# Designing a minibinder against an Actinomycetes acylphosphatase

Target acylphosphatase: MRARGSSVLSRGTAVSSRAGQQCPLARDSSSLENVPVPDAACVAKVRGRVQGVGFRWWTRDQLSRLGLTGSARNLDDGSVEVVAHGDPAAIERLLAALRGPHTPGRVDSVEVTRIPG

Starting binder: FNSPRLERLLSLAGEHPEAFRAFMRKAGPHIPRYLRRLLAKARRQGKSKEEVEELLDEFIEDMAEDFVKFLAQ

Computed backbone of the complex, before any changes:
């Protein structure tokens, strides 16, 4: 039974011939791109000259810009603990920024632990 | 807005004026930028005066902690 009964999918033939919606067959490559991705979480331990240099404030700003929730706190061993929760792609951008050239101070290492969902 | 944490920070800064100035040069751009974003978000979320004061008190506590770490370097 085709879904031609004036459904939105049928009307897509005028616009969406380039989309993979014409066929009800399972799992074209486009259907993988449409799968919802659940939120993720991580804990990153950041070592270096990262306390007393504005690093926590910069990190909190990055969390906000990326739409993540989380925290940044100083640990007794001189490192900063960063907790992030939200979109997995945004978490990857955060981790790249922590290792990037724009941090205050100097980041020597970033050790990442994923928190199981 | 009376905060014991603010009084403590101001006392530390007064005891170490050149160090506080150096701290603000190193950390400074990120602190005002974060504060502005924090307050703008609180306004968008309709936070009460009491909730904003709590956020500010936490901010001051964190800044004092970082300044103490700066002094220890």
């Amino acid at each position: 039974m085709r879904a031609r009964g004036s459904s939105v999918l049928s009307r897509g033939t005028a616009v969406s011939s380039r989309a993979g919606q014409q066929c009800p067959l399972a799992r074209d490559s486009s259907s993988l791109e449409n799968v919802p991705v659940p939120d993720a979480a991580c804990v990153a331990k950041v070592r270096g000259r990262v306390q007393g240099v504005g690093f926590r404030w910069w990190t909190r700003d990055q969390l906000s810009r990326l739409g993540l929730t989380g925290s940044a706190r100083n640990l007794d061993d001189g490192s900063v603990e960063v907790v992030a929760h939200g979109d997995p792609a945004a978490i990857e951008r955060l981790l790249a920024a922590l290792r990037g050239p724009h941090t205050p101070g100097r980041v020597d290492s970033v050790e990442v632990t994923r928190i199981p969902g | 807005f009376n905060s014991p944490r603010l009084e403590r920070l101001l006392s530390l800064a007064g005891e170490h004026p050149e160090a506080f100035r150096a701290f603000m040069r190193k950390a400074g751009p990120h602190i005002p930028r974060y504060l502005r974003r924090l307050l703008a978000k609180a306004r968008r979320q309709g936070k009460s005066k009491e909730e904003v004061e709590e956020l500010l008190d936490e901010f001051i506590e964190d800044m004092a902690e970082d300044f103490v770490k700066f002094l220890a370097q």

Every structure and change in binding described here is a computed prediction, not a measurement.

## Round 1

Does mutating F to L at binder positions 23 and 70 affect binding?

Result: Yes, predicted binding is weaker than for the reference, the best design so far (here, the starting binder). Both rings rest against target G52, and the variant has no reliable pose. Glycine lacks a side chain, so broad rings may cover it better than leucines.

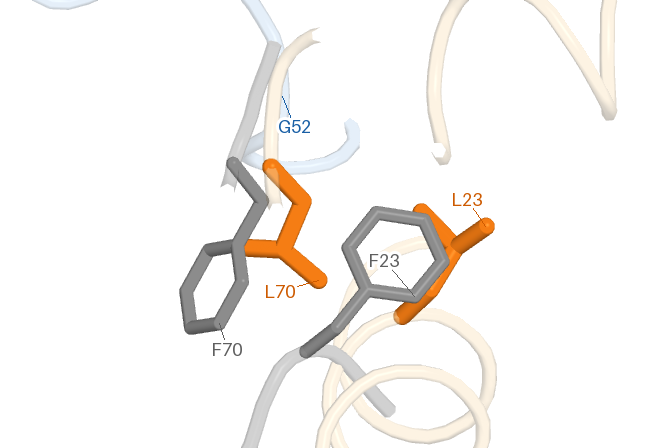
F to L at positions 23 and 70 near target G52, with old side chains gray, new ones orange and target residues blue. Throughout, dashed lines are the polar contacts of just the one model drawn; the description keeps to bonds found in a majority of the models.

## Round 2

What follows from R to Y at position 33 with E to L at position 65?

Result: Greatly reduced predicted binding. In the reference, binder R33 forms a salt bridge with target D61, and binder E65 with target R56. The variant cannot be placed confidently, and either lost charge could be responsible.

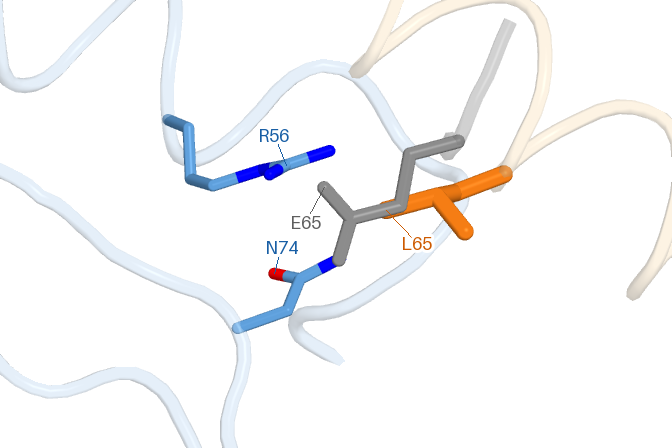
E to L at position 65, with target R56 and N74.

## Round 3

Would you expect E to F at position 65 with D to H at position 66 to loosen the binder's hold?

Result: Yes, the modelled hold loosens sharply. Both acids pair with target R56, and binder D66 also touches target G52 and hydrogen-bonds to target W57 and N74. Removing them probably dismantles this network, though the new pose is uncertain.

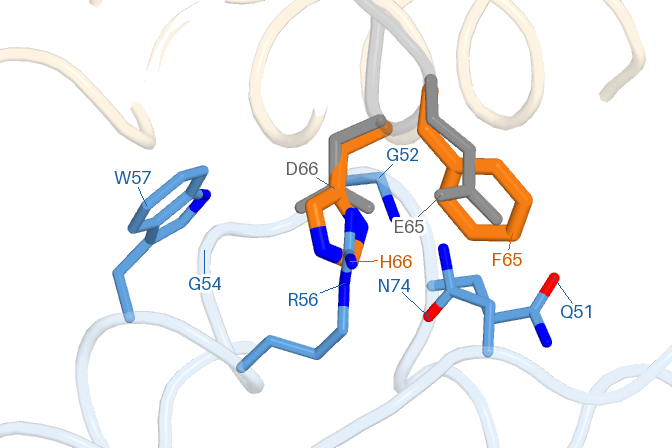
E to F at position 65 and D to H at position 66, laid onto the earlier pose near target G52, R56, W57 and N74.

## Round 4

Does E to R at position 15 make a better binder than the reference?

Result: No, they are predicted to be on par, so the reference stays. Neither side chain steadily contacts the target. Binder F23 loses its contact with target G52, at no apparent cost.

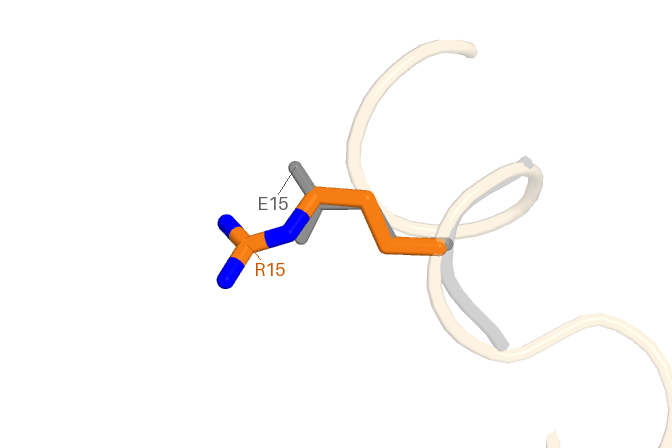
E to R at position 15, with the old binder laid onto the new pose.

## Round 5

Does A to L at position 27 with E to L at position 65 do anything to binding?

Result: Yes, it greatly weakens predicted binding. Binder A27 sits against target V53, where leucine might crowd, and position 65 again gives up its charge pairing with target R56. No dependable pose emerges, and the two effects cannot be separated.

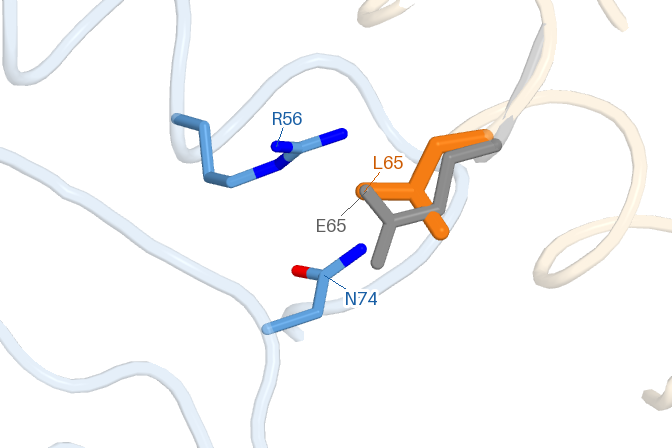
E to L at position 65, laid onto the earlier pose beside target R56 and N74.

## Round 6

What is the consequence of F to A at position 59?

Result: Enhanced predicted binding, and this variant becomes the reference. Both side chains touch target W57, so the contacts do not explain the gain. Perhaps alanine leaves the bulky tryptophan more room.

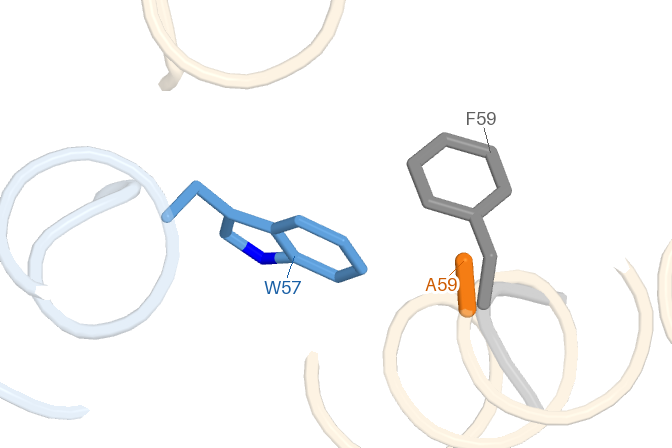
F to A at position 59, beside target W57.

## Round 7

Would H to N at position 30 loosen the hold?

Result: Yes, the computed hold is far looser. Asparagine still touches target W57 and W58, and binder R37 even gains contact with target S64. Histidine's ring may fit the tryptophans better than a small amide does.

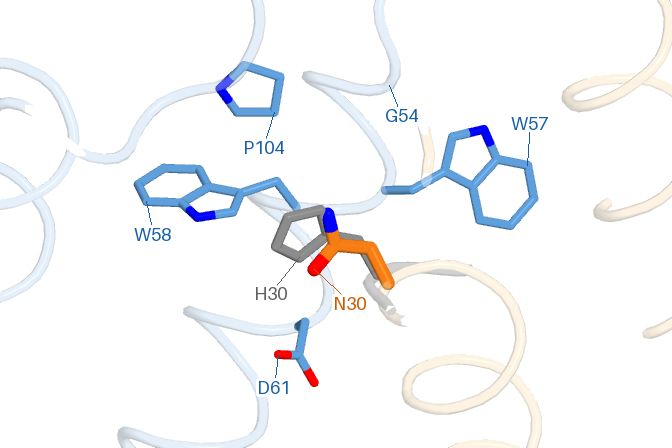
H to N at position 30 near target W57 and W58, with the old binder laid onto the new pose.

## Round 8

Does H to N at position 30 with V to L at position 68 beat the reference?

Result: No, it is predicted to be a poorer binder. Position 30 keeps its tryptophan contacts, while position 68 has no stable target contact before or after. The contacts leave unexplained why the loss is milder than in round 7.

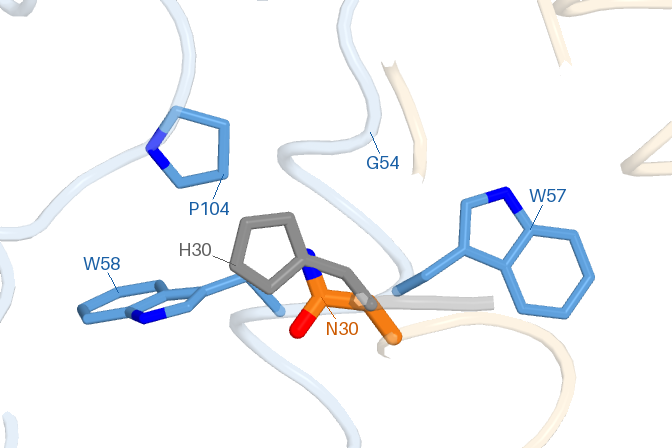
H to N at position 30, with target G54, W57, W58 and P104.

## Round 9

Does H to Y at position 16 with H to N at position 30 alter binding?

Result: Yes, predicted binding weakens. Binder N30 still lies against target W57 and W58, and loop position 16 engages the target with neither residue. Tyrosine may offset part of the asparagine's cost.

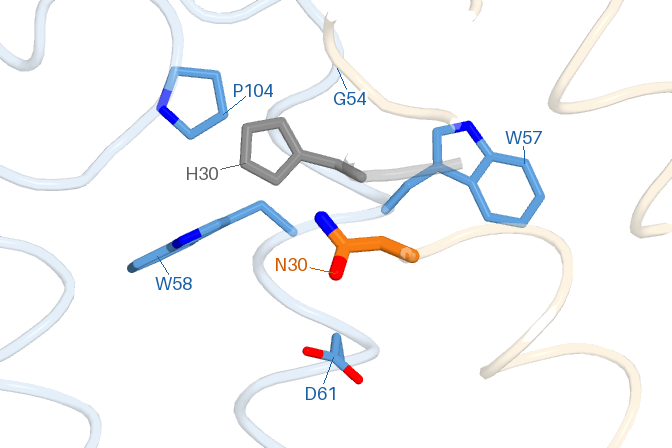
H to N at position 30, with target W57, W58 and D61.

## Round 10

What comes of H to N at position 30 with R to A at position 33?

Result: Much reduced predicted binding, with no trustworthy pose. In the reference, binder H30 meets target W57 and W58, and binder R33 leans on target D61. Asparagine alone is already very costly, so the alanine's share is unknown.

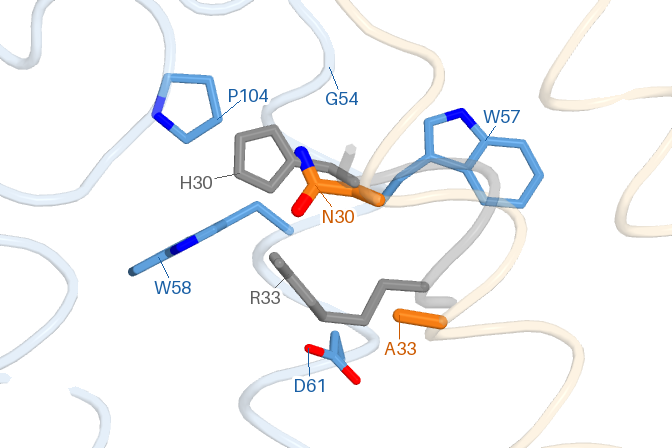
H to N at position 30 and R to A at position 33, near target W57, W58 and D61.

## Round 11

Would you expect Q to N at position 73 to loosen the grip?

Result: Yes, the modelled grip loosens. Binder Q73 hydrogen-bonds to the backbone of target Q51, whereas asparagine makes no lasting contact. Being one carbon shorter, it probably cannot reach.

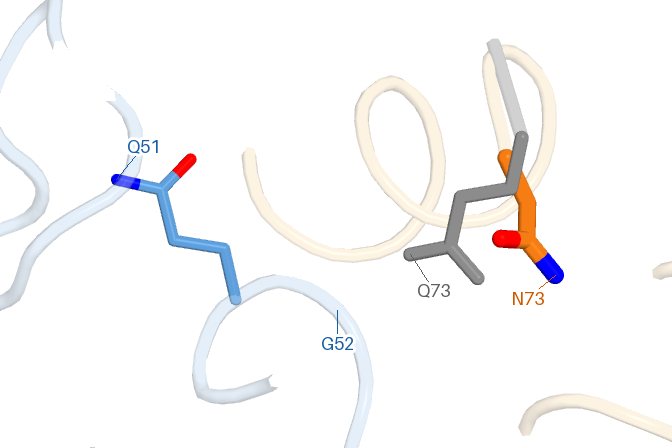
Q to N at position 73, with target Q51 and G52.

## Round 12

Is the version with H to L at position 30 better than the reference?

Result: No, it is predicted to be far poorer. Leucine keeps the contacts with target W57 and W58 and adds target D61, while binder K26 loses touch with target V53. Since asparagine also fares badly, the site may prefer a flat, polar ring.

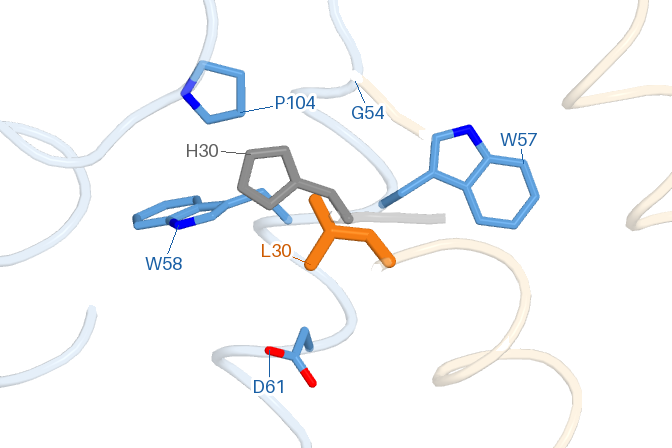
H to L at position 30, near target W57, W58 and D61.

## Round 13

Does E to F at position 65 do anything on its own?

Result: Yes, it severely weakens predicted binding. In the reference, binder E65 pairs with target R56 and rests against target N74, while the variant finds no convincing pose. Every variant lacking this glutamate falls far behind, suggesting that its charge matters.

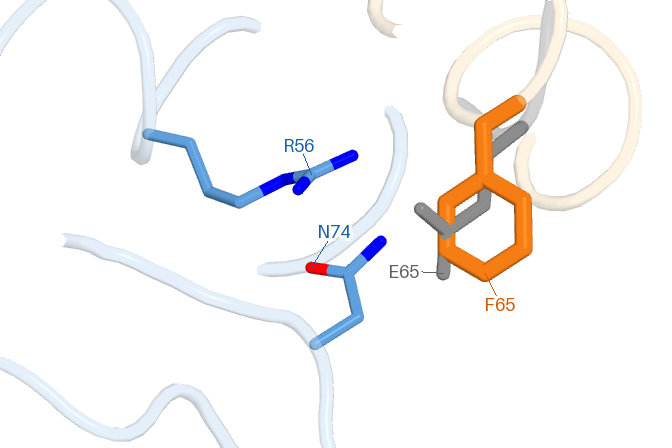
E to F at position 65, laid onto the earlier pose beside target R56 and N74.

## Round 14

How does binding respond to H to N at position 30 with A to S at position 59?

Result: Predicted binding is reduced. Both positions still touch target W57, and position 30 also keeps target W58. The missing histidine ring is the likely cause, as serine is never tried alone.

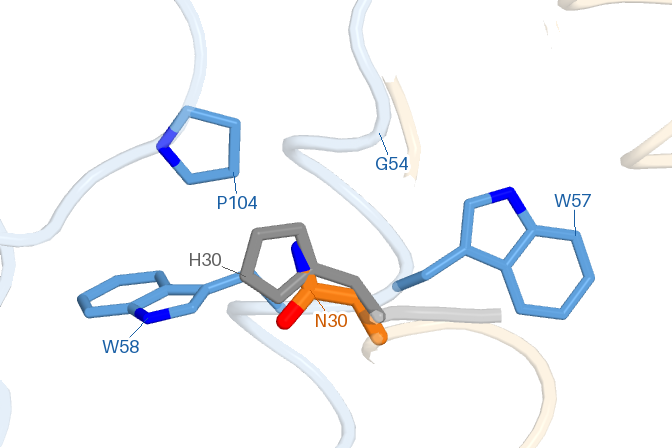
H to N at position 30, beside target G54, W57, W58 and P104.

## Round 15

Would H to Y at position 16 alone loosen the hold?

Result: No, the predicted hold tightens, and Y16 joins A59 in the reference. Neither histidine nor tyrosine steadily touches the target, so the benefit may be indirect, perhaps through the binder's loop shape.

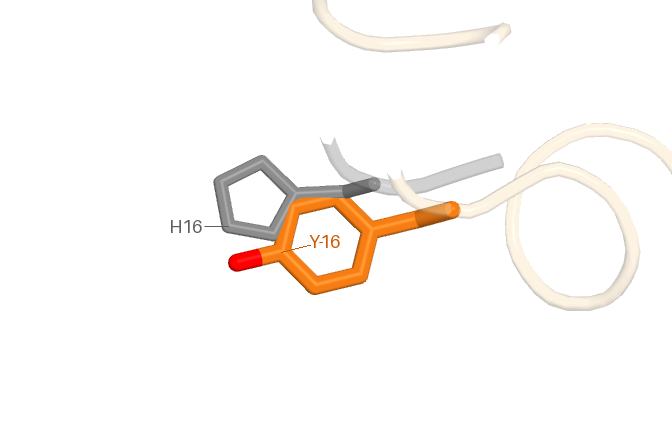
H to Y at binder position 16.

## Round 16

Does E to R at position 7 with R to A at position 44 improve on the reference?

Result: Yes, it is predicted to be the better binder, and both mutations are kept. Neither helical position has a stable target contact before or after. The contacts offer no explanation, and neither mutation can be credited alone.

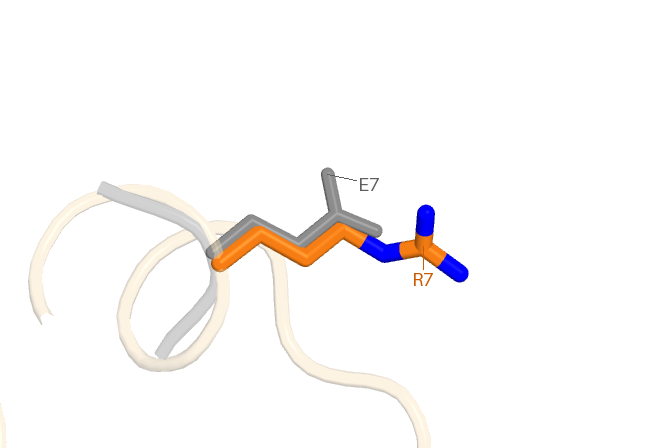
E to R at binder position 7.

## What the predictions favor

The best design carries E to R at position 7, H to Y at position 16, R to A at position 44 and F to A at position 59. It is predicted to bind far better than the start, with a confidently modelled interface.

Final binder: FNSPRLRRLLSLAGEYPEAFRAFMRKAGPHIPRYLRRLLAKARAQGKSKEEVEELLDEAIEDMAEDFVKFLAQ

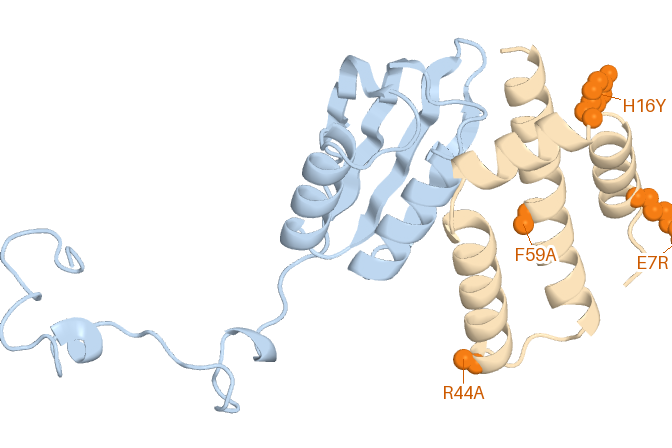
The final complex, with the target pale blue, the binder pale orange and the mutated side chains as orange spheres.

The predictions favor acids at binder positions 62, 65 and 66 around target R56, with further polar contacts to target W57, R60 and N74. Target W57 is enclosed by binder H30, I31, Y34 and M63, a mix of rings and hydrophobic side chains. Histidine is the best residue tried at position 30, and alanine is preferred to phenylalanine at position 59.

Around this core, binder R33 and R37 supply positive charge to target D61, while the long polar side chains of binder K69 and Q73 reach target Q51. The predictions argue against making position 65 hydrophobic, putting asparagine or leucine at position 30, shortening binder Q73, or replacing both binder F23 and F70 with leucine.